# Designing a minibinder against 3-dehydroquinate dehydratase 2

The target, 3-dehydroquinate dehydratase 2: MKPLILVLNGPNLNMLGTREPAQYGHETLADLAQGCADTAHAHGLEIEFRQTNHEGELIDWIHAARGRCAGIVINPGAWTHTSVAIRDALVASELPVIEVHLSNVHKREPFRHLSFVSSIAVGVICGLGSHGYRMALSHFAELLQERAA

The starting binder, 76 residues long: MAKHILNFLVLPPQNDKGNLPAYNADVEIDAPKDISKDELLDLAIEAAKERYKEVTGKYASKVDEAEIKVRLVSVN

The two are predicted to dock like this:
Amino acid sequence: MKPLILVLNGPNLNMLGTREPAQYGHETLADLAQGCADTAHAHGLEIEFRQTNHEGELIDWIHAARGRCAGIVINPGAWTHTSVAIRDALVASELPVIEVHLSNVHKREPFRHLSFVSSIAVGVICGLGSHGYRMALSHFAELLQERAA
Amino acid sequence: MAKHILNFLVLPPQNDKGNLPAYNADVEIDAPKDISKDELLDLAIEAAKERYKEVTGKYASKVDEAEIKVRLVSVN
């Protein structure tokens, strides 16, 4: 059957499109999920798309992906810059990880310049809005095609 | 009879409804090639609910049908 990619979203992303539209545009989390679904379908992938404001829940979802999913696309939100626990969960999953950010975190506050995830990720995509998620999914399709060959 | 491949997206509301995930997959419906669109849609929605329950462990009765989007991919 088609490989399943887990798309994870950290804190505050449930507010996307409902606050600060001048900064983040009008695209909602639902619009983002739809775009991911369309891209996954075009590339022969399934997706499971989740968001939480609860760090332990995110960790539990990462654990549950082990042996079930083929890869993880993760926007950890603020936990990018604070959470060794999420980093360790991603390592324990034994899955390939692509880190994404809607904004260019390197143009923002200095405390956003460090990522606890980047050193264990296949790659990092930031500053390209929702395109970053879709690019990550396209890349997983290519990686999994090479693995199946 | 024909194989109808439909893509579905379960898209729960953003508010807190027990952390229901969005989920996207294909379903395969064996039906006459000339099945009506309405009947095919009904079959696809029910298949999507069953698939959603299998993958996520959430009961289909917790997912509003208005939050299930379906599109035809192919007929073979």

The site centers on a target strand running from E46 to Q51 and a neighboring helix carrying A30, Q34, A37, D38 and H41. Target K2 lies at one end, E57 and W61 at the other. The binder's second strand pairs with the target strand, while its first and third strands face the helix.

Every structure here is computed and every verdict on binding is a prediction from a modeled interface, with nothing measured. Each round alters the baseline, the best design so far.

## Round 1: D26→E

Binder D26, on the second strand, forms a salt bridge with target K2. True or false: D26→E would boost predicted affinity.

Result: False; predicted affinity goes down.

The variant has no reliable pose. Glutamate keeps the charge but adds a carbon, so the salt bridge may depend on aspartate's shorter reach. We keep D26.

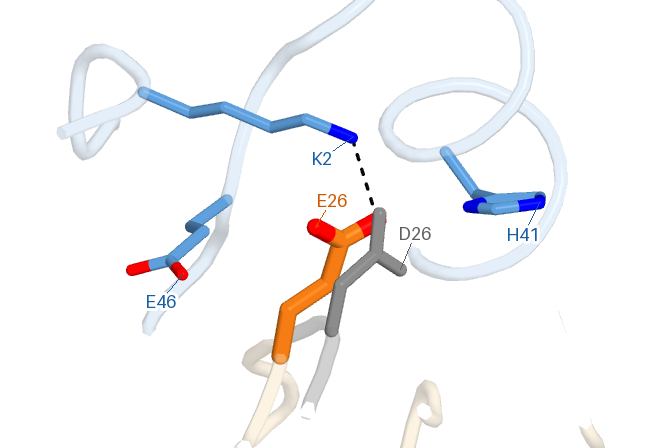
D26→E near target K2, H41 and E46, with the old side chain in gray, the new one in orange and target residues in blue. Dashes in these pictures mark polar contacts in a single prediction; the description keeps to bonds found in a majority of the models.

## Round 2: N24→K + R51→V

Binder N24, on the second strand, rests against target A37 and shares a backbone hydrogen bond with I47. Binder R51, on the first helix, forms a salt bridge with target E46. If we introduce N24→K + R51→V, should we expect improvement?

Result: No, expect a steep decline.

The model cannot place this variant with confidence. A positive charge may be unwelcome beside A37, or the missing salt bridge may matter, but the pair does not separate these possibilities. Neither change is kept.

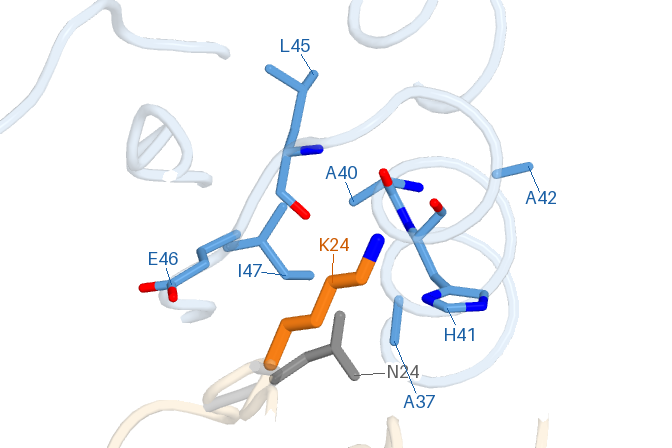
N24→K near target A37, H41 and I47, with the variant laid onto the earlier design's pose.

## Round 3: V73→Y

Binder V73, on the third strand, only grazes target H41. Should we expect V73→Y to leave binding intact, or alter it?

Result: Alter it, for the worse, the prediction says.

No dependable pose emerges. Tyrosine may be too bulky here, or valine's preference for strands may be missed. Valine stays.

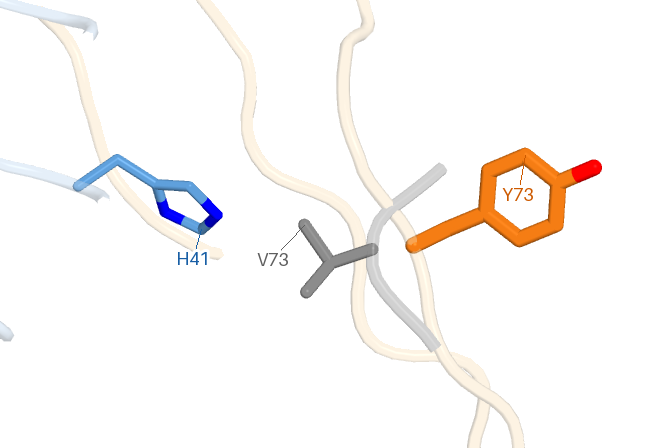
V73→Y beside target H41.

## Round 4: L9→W

Binder L9, on the first strand, lies against Q34 and A37 of the target helix. What verdict describes the predicted consequence of L9→W?

Result: Decline, and a large one.

The docking becomes uncertain. Leucine probably fits the space against the helix, where tryptophan's rigid double ring would crowd it. The baseline stands.

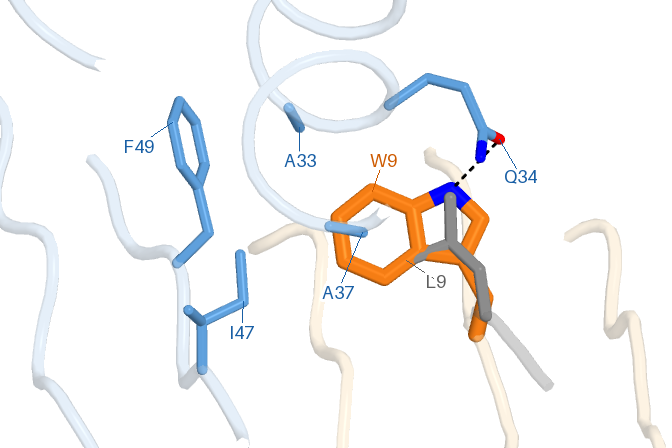
L9→W among target A33, Q34, A37, I47 and F49.

## Round 5: R51→I

Binder R51 pairs its positive charge with target E46. Would ordering R51→I give us a better binder than we have now?

Result: No, a worse binder is predicted.

Again there is no trustworthy pose. Like the valine in round 2, isoleucine cannot form the salt bridge, and its branched side chain suits a helix less well than arginine's. Either could contribute, and R51 remains.

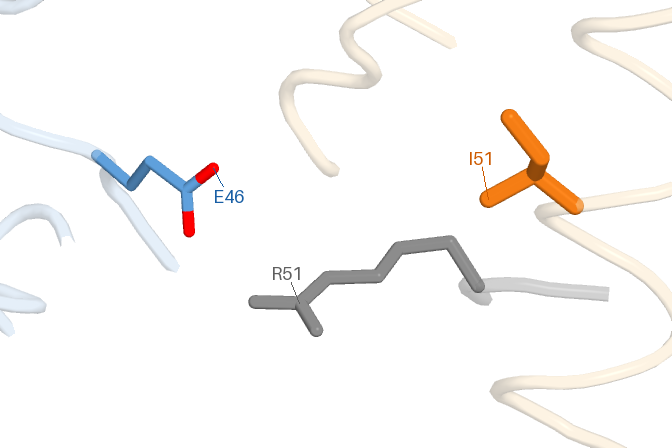
R51→I opposite target E46.

## Round 6: A25→H

Binder A25 sits in the paired strand, against target E46. True or false: A25→H would raise predicted affinity.

Result: False; predicted affinity falls sharply.

The model finds no convincing placement. Histidine could in principle hydrogen-bond to glutamate, but its ring probably needs more room than the closely paired strands allow. We keep alanine.

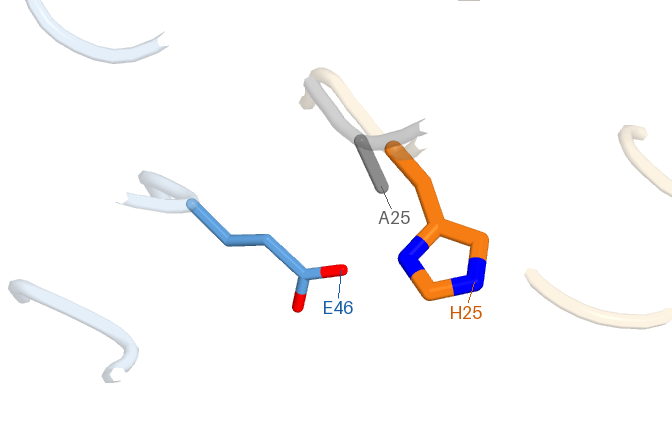
A25→H next to target E46.

## Round 7: N24→Q

Binder N24 touches target A37 and bonds backbone to backbone with I47. If we introduce N24→Q, should we expect the binder to improve?

Result: Yes, a large improvement is expected.

Q24 keeps both contacts, adds packing against target H41 and hydrogen-bonds to the backbone of L45. Elsewhere, binder Y59 gains a hydrogen bond to target E57. One extra carbon seems to bring the neutral amide within reach of a backbone partner. Lysine, tried in round 2 alongside another change, also has length but lacks that amide. N24→Q joins the baseline.

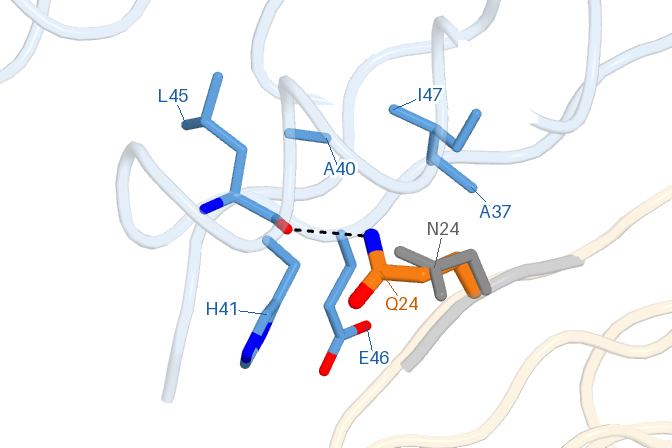
N24→Q among target A37, H41, L45 and I47.

## Round 8: A22→M

Binder A22 helps join the two strands through a backbone hydrogen bond with target F49. Should we expect A22→M to leave binding intact, or alter it?

Result: Alter it; predicted binding weakens.

M22 retains that bond and packs against target A33 and F49, so the contacts alone do not explain the loss. The longer side chain may fit only with strain. Alanine is retained.

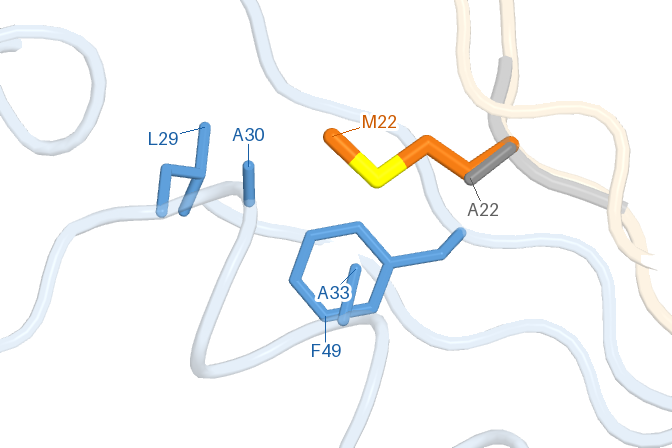
A22→M near target L29, A30, A33 and F49.

## Round 9: L9→N

Binder L9 offers a nonpolar surface to target Q34 and A37. What is the predicted consequence of L9→N?

Result: Decline.

N9 hydrogen-bonds to Q34 but gives up leucine's packing. Binder Q14 also gains hydrogen bonds to the backbone of target N14, L16 and L29, yet the design still fares worse. Together with the tryptophan result, this suggests that position 9 needs a nonpolar side chain of moderate size. Leucine stays.

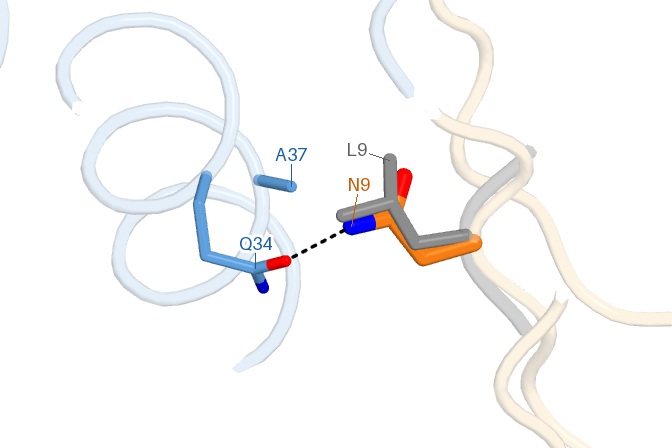
L9→N facing target Q34 and A37.

## Round 10: Y59→R

Binder Y59, in a loop, hydrogen-bonds to target E57 and leans on W61. Would ordering Y59→R give us a better binder?

Result: No, the prediction is a roughly equivalent binder.

Arginine might have paired with E57, but it makes no lasting contact with the target. Binder P21 meanwhile picks up packing against target E48. The tyrosine's contacts appear dispensable or easily offset, and the baseline is unchanged.

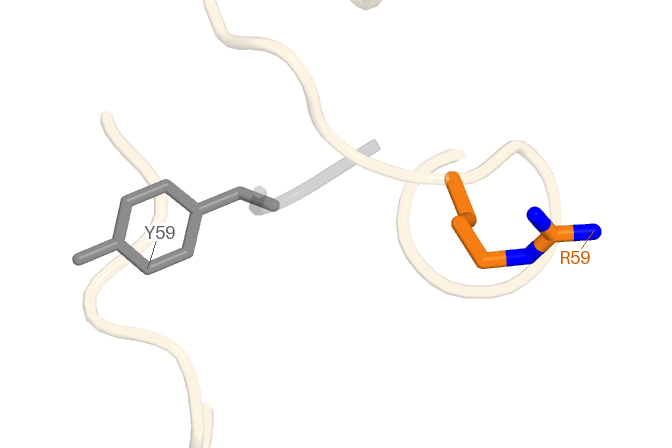
Y59→R with the old binder laid onto the new pose and no target residue close enough to draw.

## Round 11: Y59→N

The baseline still has Y59 against target E57 and W61. True or false: Y59→N would boost predicted affinity.

Result: False; predicted affinity stays about level.

Asparagine also fails to hold a target contact, and binder P21 again meets target E48. Two quite different replacements give the same answer, suggesting that this loop position is tolerant. Y59 carries on.

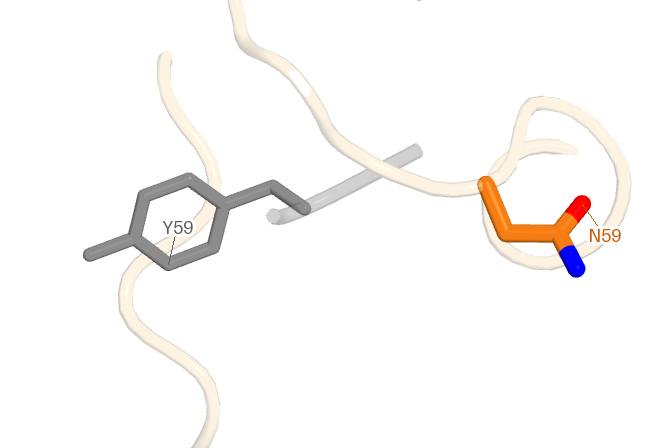
Y59→N with the old binder laid onto the new pose and no target residue near enough to show.

## Round 12: P21→I

Binder P21, early in the second strand, packs against target R50. If we introduce P21→I, should we expect improvement?

Result: Yes, expect a large improvement.

I21 keeps R50 and reaches target W61. Binder Q14 gains packing on target N14 and hydrogen bonds to the backbone of N14 and L16. Isoleucine offers more nonpolar surface than proline and favors strand geometry, and both may help.

Binder Y23 and R51 lose their hydrogen bond and salt bridge to target E46, so neither seems essential in this design. P21→I enters the baseline.

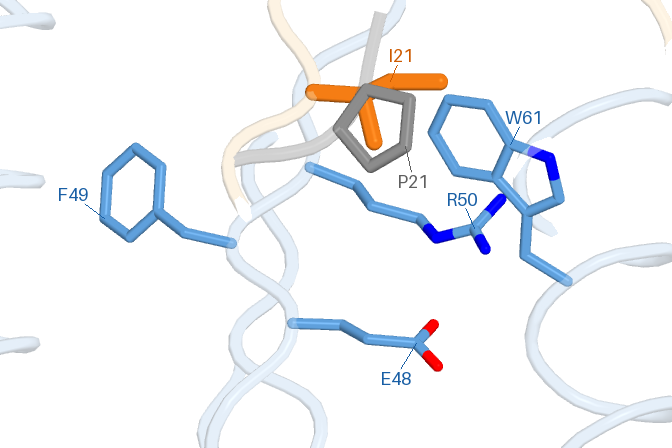
P21→I near target E48, F49, R50 and W61.

## Round 13: V70→A

Binder V70, on the third strand, has no persistent contact with the target. Should we expect V70→A to leave binding intact, or alter it?

Result: Alter it, and much for the worse in the prediction.

A70 makes no lasting contact either, but its neighbors suffer: binder K69 loses packing on target Q34, and binder R71 on target H41. Valine probably supports the fold that positions them. We keep it.

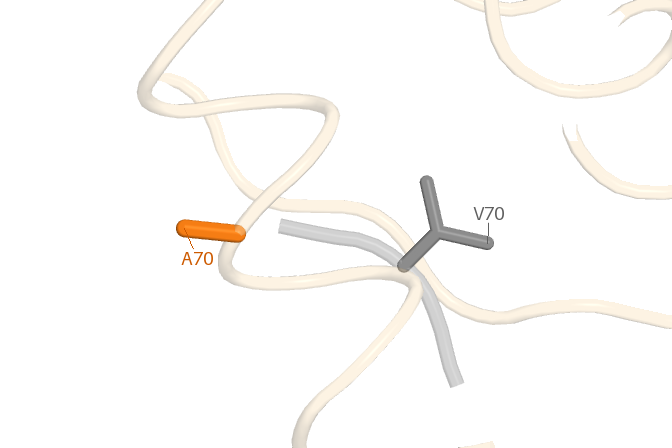
V70→A with the old binder laid onto the new pose and no target residue within drawing range.

## Round 14: V55→M

Binder V55, on the first helix, packs against target E48, and its backbone hydrogen-bonds to R50. What verdict sums up the predicted effect of V55→M?

Result: Negligible.

M55 keeps the packing but loses the bond to R50. Binder N19 gains a hydrogen bond to target E57, and Q24 gains one to the backbone of target A37. Binder N15 and K69 lose contacts with target N14 and Q34, respectively. These trades appear to cancel, and V55 remains.

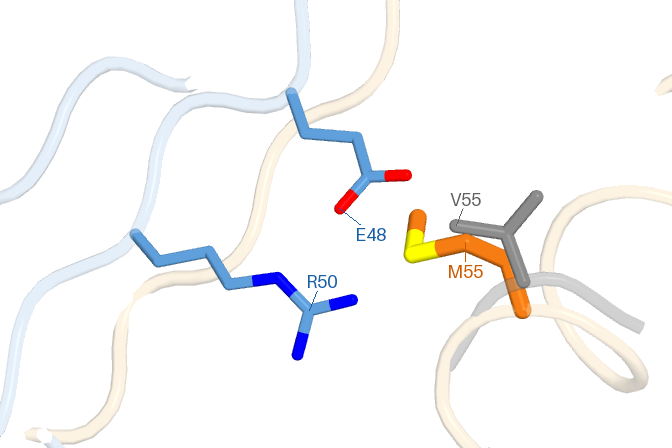
V55→M beside target E48 and R50.

## Round 15: N7→L

Binder N7, on the first strand, both touches and hydrogen-bonds to target H41. Would ordering N7→L give us a better binder?

Result: No, a much worse binder is predicted.

Leucine still touches H41 but cannot hydrogen-bond through its side chain. Binder Q24 loses its packing on H41, L20 its packing on target A30, and D26 its backbone bond to target E46. Renewed bonds from binder N19 to E57, and from Y23 and R51 to E46, do not compensate. The amide probably helps seat the binder around H41, and N7 stays.

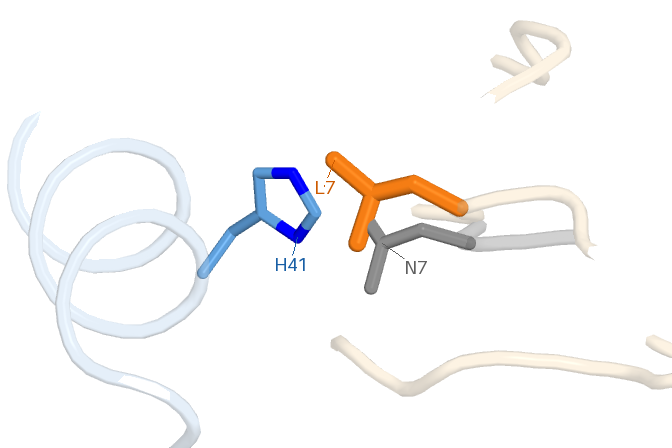
N7→L against target H41.

## Round 16: N19→E + K62→L

Binder N19, in a loop, just brushes target Q51. Binder K62, on the second helix, makes no sustained target contact. True or false: N19→E + K62→L would boost predicted affinity.

Result: True; predicted affinity goes up.

Neither new residue holds a target contact. Elsewhere, binder L11 shifts from target A30 to Q34, Q24 bonds to the backbone of A37, and Y59 packs on W61. Binder L9 loses its packing on Q34, and Q14 its packing on target N14. The benefit may be indirect, but these contacts do not explain it, and neither change can be credited alone. Both are kept.

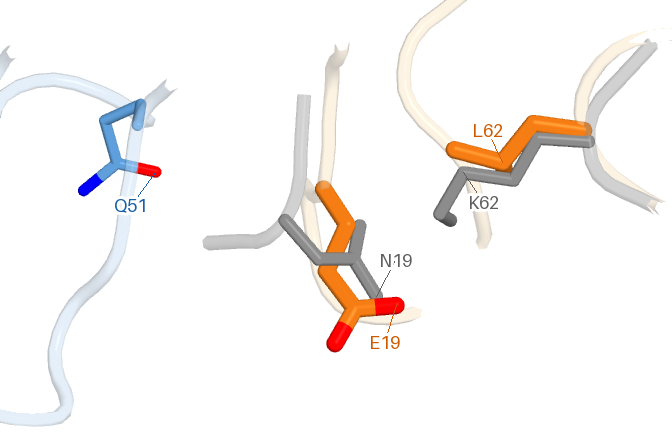
N19→E + K62→L, with target Q51 shown.

## The final design

The best design overall carries N19→E + P21→I + N24→Q + K62→L. It has a confidently modeled interface and is predicted to bind far better than the start.

Its sequence: MAKHILNFLVLPPQNDKGELIAYQADVEIDAPKDISKDELLDLAIEAAKERYKEVTGKYASLVDEAEIKVRLVSVN

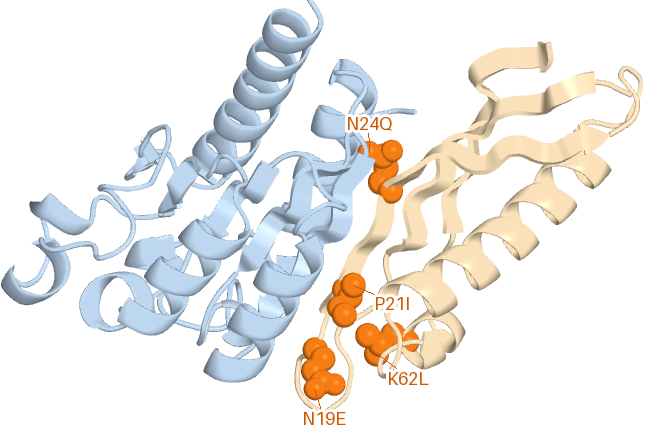
The whole final complex, with the target in pale blue, the binder in pale orange and side chains that differ from the start as orange spheres.

## What this target wants

The predictions favor a binder strand paired with target I47 and F49 through the backbones of binder positions 24 and 22. Along it, they favor isoleucine at 21 against target R50, small alanines at 22 and 25, and aspartate at 26 for target K2. Glutamine at 24 reaches the backbone of target A37 and L45.

Against the target helix, they favor asparagine at binder position 7 for H41 and a moderately sized nonpolar residue at 9 for A37. Binder K69 and R71 meet target Q34 and D38, apparently supported by V70. Binder positions 55 and 59 tolerate the replacements tried, while E19 and L62 are supported only as a pair.

The predictions argue against added bulk at binder positions 9, 22, 25 and 73, a longer acid at 26, and a smaller residue at 70. They also discourage a polar residue at 9 and nonpolar replacements at 7 or, in the starting design, at 51.